# Mutations in a nanobody against a bacterial DUF1801 domain-containing protein

Sequence of the target, a DUF1801 domain-containing protein: MDAFMMGLTEKEEAIISRLANSALDLSRDIREDVKWNALCYFKGDCAFVGIMPYKKYISVIFDRGVELDDTDNVLEGKGHTMRHIKIRCLEDLKEKNIGSYIAQSYELKEID

Starting nanobody, numbered sequentially rather than by an antibody scheme: EVQLVESGGGLVQAGGSLRLSCVASGILDSDYAQAWYRQPPGNERDWVATIVGKVTLYADSVKGRFTVSRDNAKNTLYLQMNSLEPEDTATYYCWDGPSRIWGQGTLVTVSS

Predicted complex (target, then binder):
């Protein structure tokens, strides 16, 4: 966690803090960990969302993104199941309704 | 600043039902978490239910008995509590994730 936060700009920290709360606020049993160079939130052993800073944006990553209802047309990516949403500023959090996508991903049934 | 006011608490016999309401003074962002918590006498505040968009999530202890809902037009969060047990006795609190604001609480007492 400390190493992940090291080197982030004040703007990136603010965005990531809001995203982290959006995941943690869903229930009491969510585990936070840094894996694969991303800040990840787990339901049991399954990472339901990952947060990865890039040079020009923060990527919010959904391993099962194809199963999410993309009413806002904000999911991007060409992977088999993985999709992501790009967050460039605090305003994007509301404009792209990111909290709803994180909650949907959390609700997905676990695959054995 | 958002203010939250809970109502609907009271004394009820085991097996009974109550509906709690939480009226917000400002607009709640339905794409982010609103939740119910409860604090049993002499115990820590414990999570009960969360709603984000169309997603509803419940603690195992209340699943199948409690239903969280939201009326966006009335800016009101509800908790329908059925099949109440003495262990459900607590002060119930409404919570808004984005603002991190708690309501003042409403007491529910379930008698055997």
């Amino acid at each position: 966690m400390d190493a992940f936060m090291m080197g982030l700009t004040e703007k990136e920290e603010a965005i990531i803090s809001r995203l982290a709360n959006s995941a943690l606020d869903l229930s009491r049993d969510i585990r936070e960990d840094v894996k694969w160079n991303a800040l990840c939130y787990f339901k049991g052993d399954c990472a339901f969302v990952g947060i990865m800073p890039y040079k020009k944006y923060i990527s919010v990553i959904f391993d099962r993104g194809v199963e999410l209802d993309d009413t806002d047309n904000v999911l991007e990516g060409k992977g088999h199941t993985m999709r992501h949403i790009k967050i460039r500023c605090l305003e994007d959090l509301k404009e792209k309704n990111i909290g709803s996508y994180i909650a949907q991903s959390y609700e997905l049934k676990e695959i054995d | 600043e958002v203010q939250l006011v809970e109502s609907g608490g009271g004394l009820v016999q085991a097996g009974g039902s109550l509906r709690l309401s939480c009226v917000a003074s400002g607009i709640l962002d339905s794409d982010y978490a609103q939740a119910w918590y409860r604090q049993p006498p002499g115990n820590e505040r414990d999570w009960v239910a969360t709603i984000v968009g169309k997603v509803t999530l419940y603690a195992d202890s209340v699943k199948g008995r409690f239903t969280v809902s939201r009326d966006n037009a009335k800016n009101t969060l509800y908790l329908q509590m059925n099949s109440l047990e003495p262990e459900d006795t607590a002060t119930y609190y409404c919570w808004d994730g984005p603002s991190r604001i708690w309501g003042q609480g409403t007491l529910v007492t379930v008698s055997s």

All structures and binding outcomes described here were predicted from modeled complexes, and none was measured.

## Trial 1: Gln34His

Gln34, in the binder's CDR1, had no lasting contact with the target. Gln34His was predicted to weaken binding greatly relative to the template (the best design so far, here the starting nanobody), which was kept.

Histidine made no steady contact either, but binder Asp31 lost its hold on target Asn97 and Ser100, and binder Tyr32 left target Ser22. Position 34 may therefore support the neighboring loop, a role that a rigid ring could have disturbed.

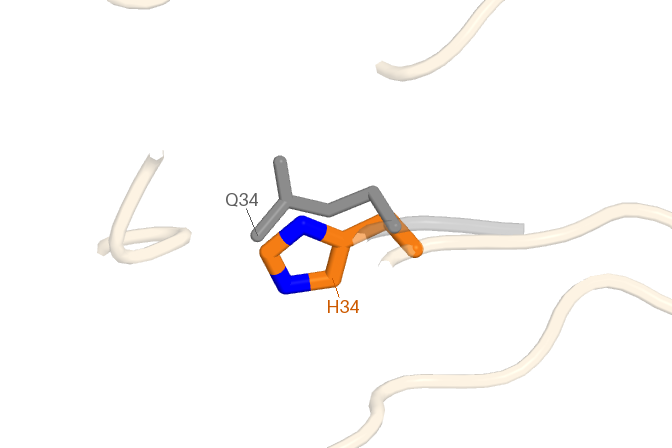
Gln34His, with the old side chain gray and the new one orange; target residues, blue in the close-ups, are too distant to appear here. The close-ups each come from a single predicted structure, whose polar contacts are dashed; only those that persist from model to model count as bonds in the text.

## Trial 2: Tyr32Val

Tyr32 of CDR1 lay against target Ser22 and Gly99 and hydrogen-bonded to the backbone of target Leu93. The binder bearing Tyr32Val was predicted to hold the target far less well than the template and was set aside.

No reliable binding geometry emerged. Valine has neither the reach nor the hydroxyl of tyrosine, so it probably could not replace those contacts.

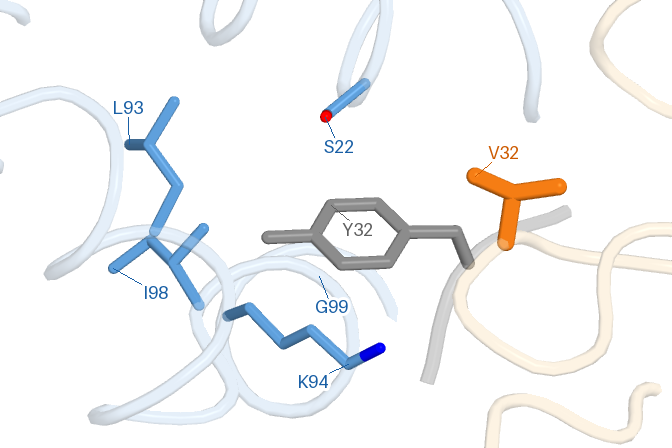
Tyr32Val beside target Ser22, Leu93, Lys94, Ile98 and Gly99.

## Trial 3: Gly97Asp

Gly97, in the binder's CDR3, only grazed target Asp25. The predicted effect of Gly97Asp was unfavorable, and strongly so, leaving the template in place.

The variant could not be positioned with confidence. The mutation added bulk where there had been no side chain, and may also have brought two carboxylates close enough to repel.

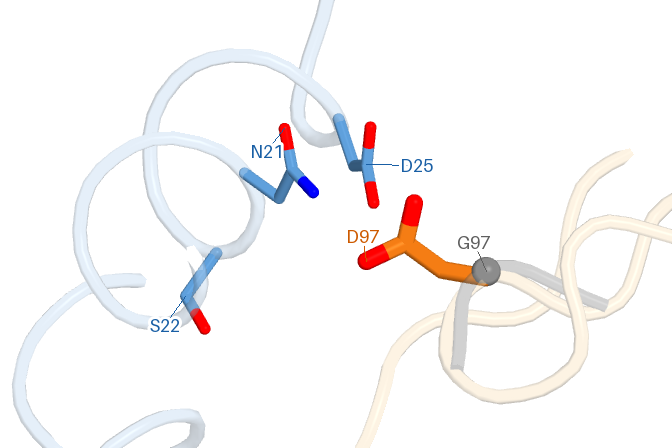
Gly97Asp laid onto the template's pose, with target Asn21, Ser22 and Asp25.

## Trial 4: Thr50Arg

Thr50 of CDR2 rested against target Leu26 and hydrogen-bonded to its backbone. Thr50Arg sharply weakened predicted binding and was not retained.

The modeled complex was too uncertain to assign contacts. Threonine offers a hydroxyl and a methyl group at short range, and a long, charged arginine was unlikely to fit the same space.

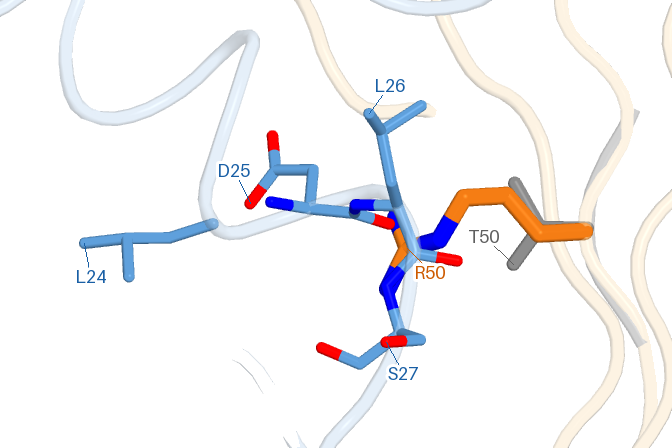
Thr50Arg laid onto the template's pose, with target Leu24, Asp25, Leu26 and Ser27.

## Trial 5: Val55Arg

Val55 of CDR2 sat against a target helix at Ala103, Gln104 and Glu107. With Val55Arg, the binder was expected to associate far more weakly than the template, which stayed unchanged.

No dependable pose was found. Although Glu107 offered a possible charge partner, a compact nonpolar side chain apparently suited this helical surface better.

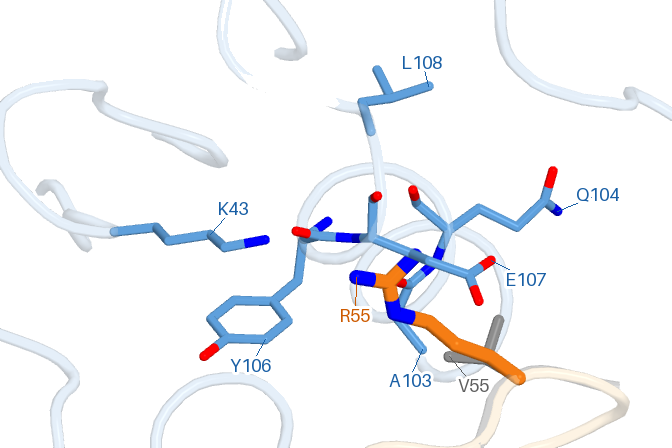
Val55Arg laid onto the template's pose, with target Lys43, Ala103, Gln104, Tyr106, Glu107 and Leu108.

## Trial 6: Gly97Asn

Gly97Asn placed a neutral amide at the CDR3 position that brushed target Asp25. In a word, the prediction was worse, and by a wide margin; glycine remained.

The binder's placement was again uncertain. Because asparagine is uncharged, repulsion alone could not account for both substitutions at this position. Limited room, or a backbone shape that needs glycine, seemed more likely.

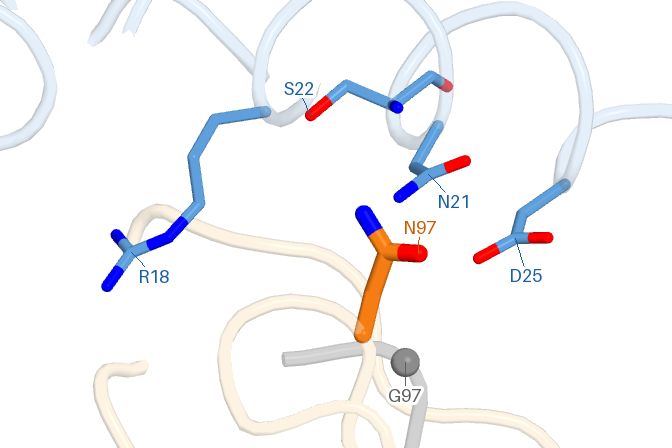
Gly97Asn with target Arg18, Asn21, Ser22 and Asp25.

## Trial 7: Tyr32Ser

Tyr32Ser replaced the CDR1 ring that touched target Ser22 and Gly99 and bonded to the Leu93 backbone. The mutation greatly reduced predicted binding and was dropped.

It yielded no trustworthy complex. Serine kept a hydroxyl but held it much closer to the main chain. Together with the valine result, this suggested that this template relied on tyrosine's length and ring surface.

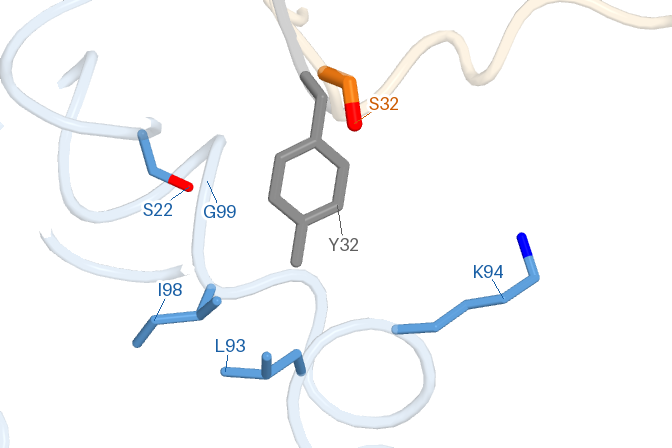
Tyr32Ser laid onto the template's pose, with target Ser22, Leu93, Lys94, Ile98 and Gly99.

## Trial 8: Asp31Arg

Asp31 of CDR1 contacted target Asn97 and hydrogen-bonded to target Ser100. The binder bearing Asp31Arg was predicted to hold the target far better than the template, and it became the new template.

Arg31 lay against target Lys94, despite their like charges. Binder Ala33 gained contact with target Asp25, and binder Val52 with target Gly99. Meanwhile, binder Tyr32 parted from target Ser22, and binder Val55 from target Gln104 and Glu107. The binder seemed to have settled differently, but these contacts did not clearly explain so large a gain.

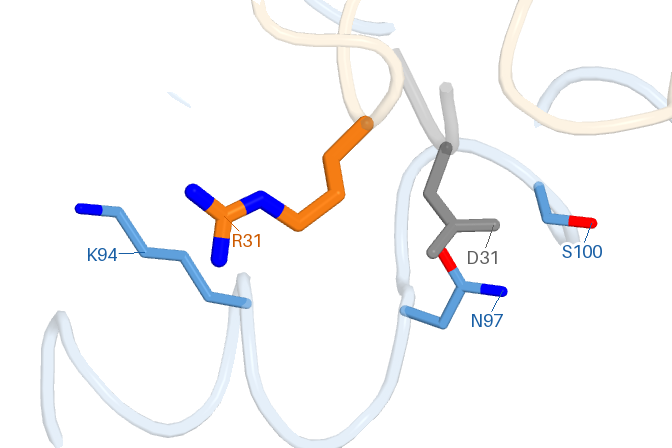
Asp31Arg with target Lys94, Asn97 and Ser100.

## Trial 9: Gly53Asp

Gly53 of CDR2 had no persistent partner on the target. The predicted verdict on Gly53Asp was an improvement, and the mutation joined Arg31 in the template.

Asp53 hydrogen-bonded to target Asn97 and Ser100 and fitted against the serine, while binder Val55 regained target Gln104. A carboxylate readily accepts hydrogen bonds from amide and hydroxyl groups. It probably helped by engaging the same residues that Asp31 had once touched.

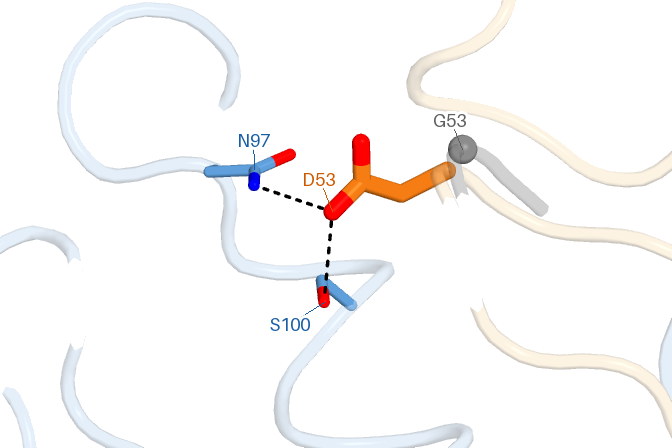
Gly53Asp with target Asn97 and Ser100.

## Trial 10: Thr50Met

Thr50 still touched target Leu26 and bonded to its backbone. Thr50Met was computed to weaken binding severely, so threonine stayed.

The model gave no credible arrangement of the two proteins. Methionine might suit a leucine neighbor, but it is longer than threonine and has no hydroxyl to donate a hydrogen bond. Either difference could have mattered.

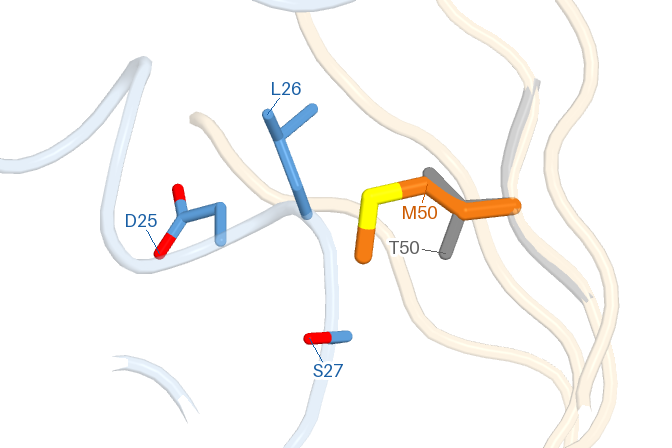
Thr50Met laid onto the template's pose, with target Asp25, Leu26 and Ser27.

## Trial 11: Tyr58Phe

Tyr58 of CDR2 made only glancing contact with target Glu110. The binder bearing Tyr58Phe was predicted to bind about as well as the template, which was retained.

Phenylalanine skimmed Glu110 in the same way. The missing hydroxyl apparently contributed little at this edge of the interface.

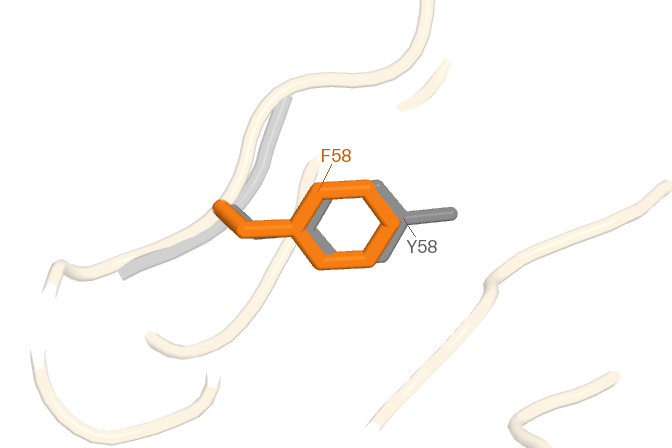
Tyr58Phe, with no target residue near enough to be drawn.

## Trial 12: Leu57Phe

Leu57 of CDR2 nestled against target Leu26, Tyr106 and Glu107. The prediction for Leu57Phe came out much worse, and the mutation was discarded.

The variant had no well-defined pose. Both side chains are hydrophobic, so shape was the likelier cause: a broad, flat ring may not have fitted where branched leucine did.

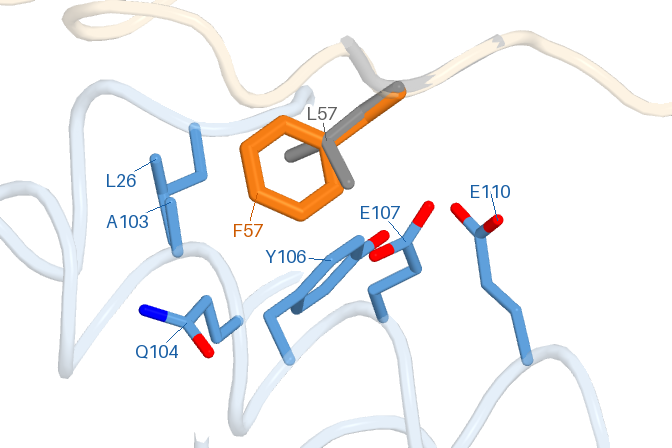
Leu57Phe laid onto the template's pose, with target Leu26, Ala103, Gln104, Tyr106, Glu107 and Glu110.

## Trial 13: Arg31Trp

Arg31 of CDR1 lay along target Lys94, with their positive charges close together. Arg31Trp lowered predicted binding substantially, and arginine was kept.

Tryptophan touched target Lys94 and Asn97, while binder Val55 lost target Gln104. Removing the like charge and supplying a large ring was thus not enough. Arginine's flexible length may have suited the site better than either aspartate or tryptophan, though the contacts left the reason open.

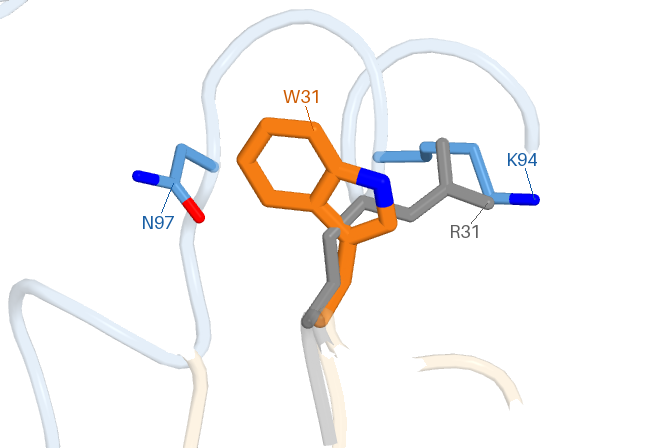
Arg31Trp with target Lys94 and Asn97.

## Trial 14: Thr50Ile

Thr50Ile altered the CDR2 residue that contacted target Leu26 and hydrogen-bonded to its backbone. This binder was expected to hold the target much more weakly than the template and was not carried forward.

Its position on the target was unresolved. Isoleucine keeps threonine's branching but has an ethyl group in place of the hydroxyl, which pointed to a need for the hydrogen bond, the small size, or both.

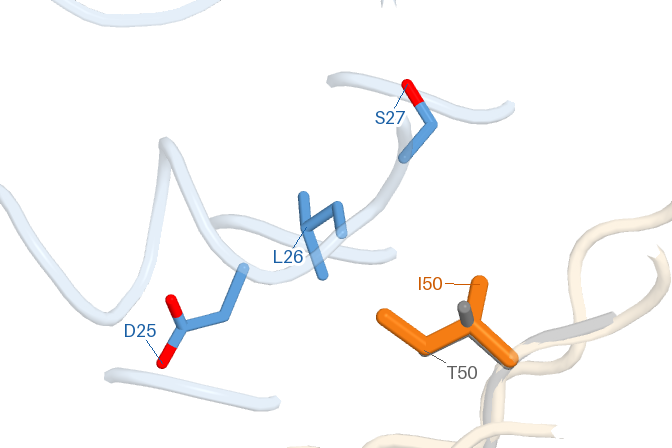
Thr50Ile laid onto the template's pose, with target Asp25, Leu26 and Ser27.

## Trial 15: Asp53Gln

Asp53 of CDR2 hydrogen-bonded to target Asn97 and Ser100 and sat snugly against the latter. Asp53Gln was, in a word, worse in predicted binding, so aspartate remained.

Glutamine preserved the hydrogen bonds to both residues but lost the close fit against Ser100. The shorter, charged aspartate probably made these interactions more effectively, although length and charge changed together and could not be separated.

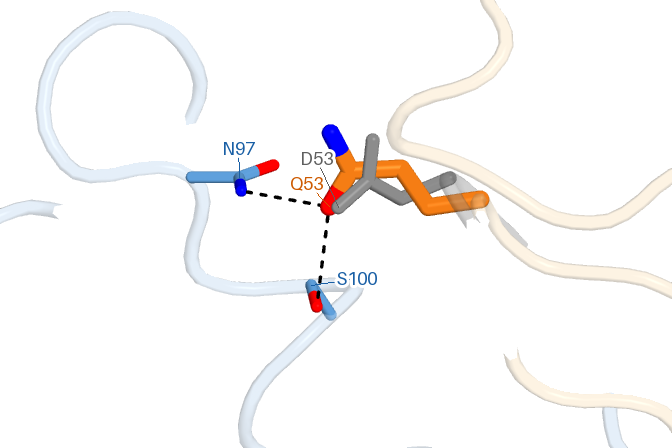
Asp53Gln with target Asn97 and Ser100.

## Trial 16: Gly97Tyr

Gly97 of CDR3 remained in marginal contact with target Asp25. Gly97Tyr was predicted to weaken binding greatly, and the template stood.

No convincing complex was obtained. An aromatic ring had fared poorly just as the smaller polar side chains had, consistent with a position that needed glycine's size or backbone freedom.

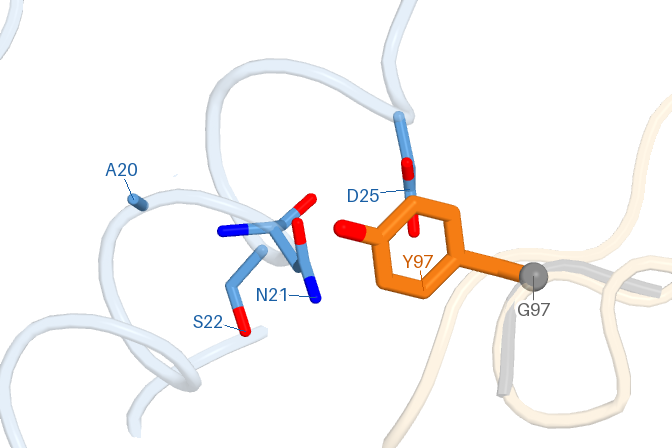
Gly97Tyr laid onto the template's pose, with target Ala20, Asn21, Ser22 and Asp25.

## Trial 17: Trp95Glu

Trp95 of CDR3 leaned against target Asp25. The binder bearing Trp95Glu was predicted to bind less well than the template and was set aside.

Glutamate made no sustained target contact, although binder Arg100 gained a hydrogen bond to target Asn21. That bond apparently did not make up for losing the broad indole surface, and an added negative charge near Asp25 may have been a further cost.

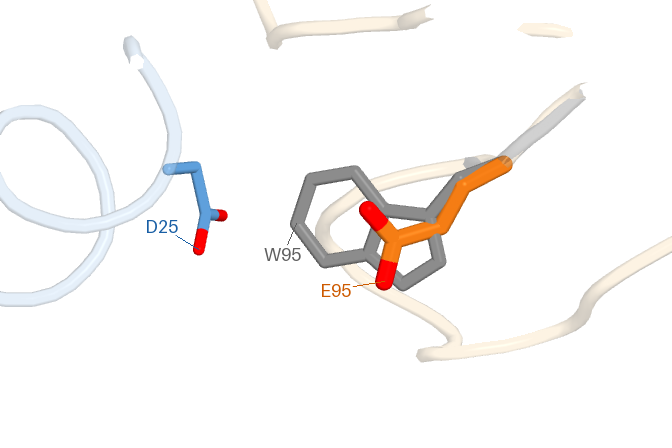
Trp95Glu with target Asp25.

## Trial 18: Thr50Asn

Thr50Asn put an amide at the CDR2 position that touched target Leu26 and bonded to its backbone. The predicted result was decidedly unfavorable, far below the template, which kept threonine.

The binding mode was again in doubt. Asparagine can donate hydrogen bonds, so polarity alone was insufficient. Taken with arginine, methionine and isoleucine, it suggested that the site required threonine's compact shape and precisely placed hydroxyl.

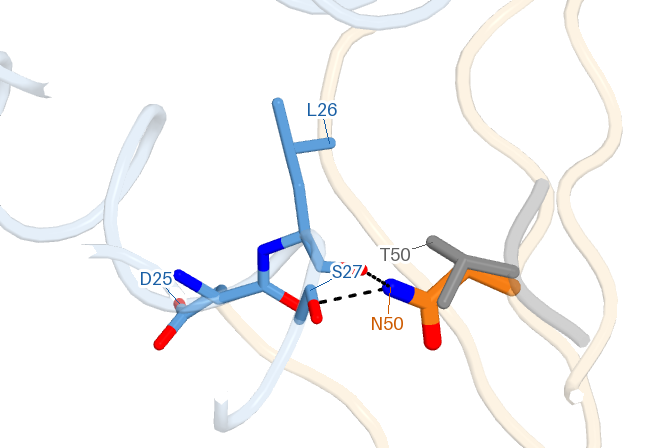
Thr50Asn with target Asp25, Leu26 and Ser27.

## Trial 19: Gly97Asp with Arg31 and Asp53 present

Gly97Asp was now made in the template carrying Arg31 and Asp53, where the CDR3 glycine lightly touched target Asp25. The mutation greatly weakened predicted binding and was not adopted.

This time contacts could be assigned. Asp97 formed a salt bridge with target Arg18 but also lay near the like charge of target Asp25. Binder Trp47 gained contact with target Leu26, while binder Ala33 lost Asp25. Repulsion may have added to the difficulty that every tested side chain seemed to cause here, and the salt bridge did not compensate.

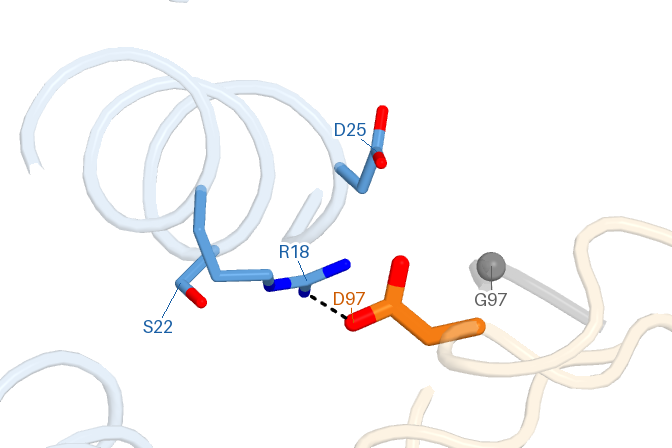
Gly97Asp with target Arg18, Ser22 and Asp25.

## The resulting design

The best design carried Asp31Arg and Gly53Asp. It was predicted to bind far better than the starting nanobody, and its interface was modeled with confidence.

Final sequence: EVQLVESGGGLVQAGGSLRLSCVASGILDSRYAQAWYRQPPGNERDWVATIVDKVTLYADSVKGRFTVSRDNAKNTLYLQMNSLEPEDTATYYCWDGPSRIWGQGTLVTVSS

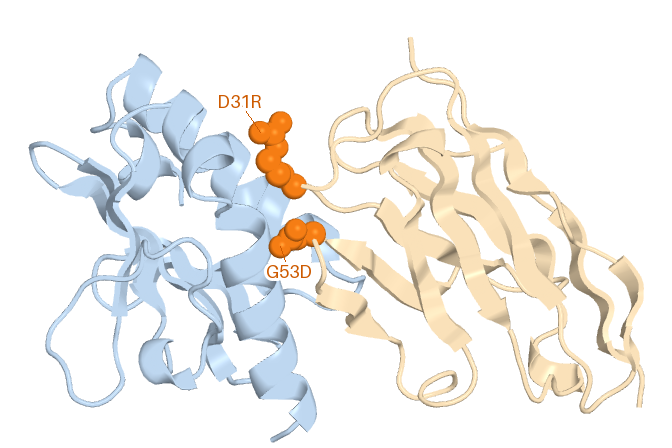
The whole final complex, with the target pale blue, the binder pale orange and the side chains that differ from the start as orange spheres.

## What the predictions favored against this target

The modeled site was largely helical, and CDR2 covered much of it. The predictions favored threonine at binder position 50 against target Leu26 and its backbone, and compact aliphatic residues, Val55 and Leu57, against the helix bearing target Ala103, Gln104, Tyr106 and Glu107. Target Asn97 and Ser100 were best served by a short hydrogen-bond acceptor, aspartate, at binder position 53.

In CDR1, arginine was preferred at position 31 beside target Lys94, for reasons that remained unclear. Gln34 was better than histidine despite making no steady contact. Tyr32 could not be shortened in the starting design, although it was not among the main contacts of the final one.

Target Asp25 was met by binder Ala33, the ring of Trp95 and a salt bridge from Arg100, with glycine favored nearby at position 97. Binder Arg45, Trp47, Val52 and Lys63 touched target Arg28, Ser27, Gly99 with Ala103, and Glu110, respectively, but were never varied. The hydroxyl of binder Tyr58 appeared dispensable.

The predictions argued against larger side chains at binder positions 50, 55 and 57, any side chain at position 97, and acidic residues close to target Asp25. Overall, they favored keeping the close-fitting residues intact and adding a short polar side chain where the target had hydrogen-bonding groups left free.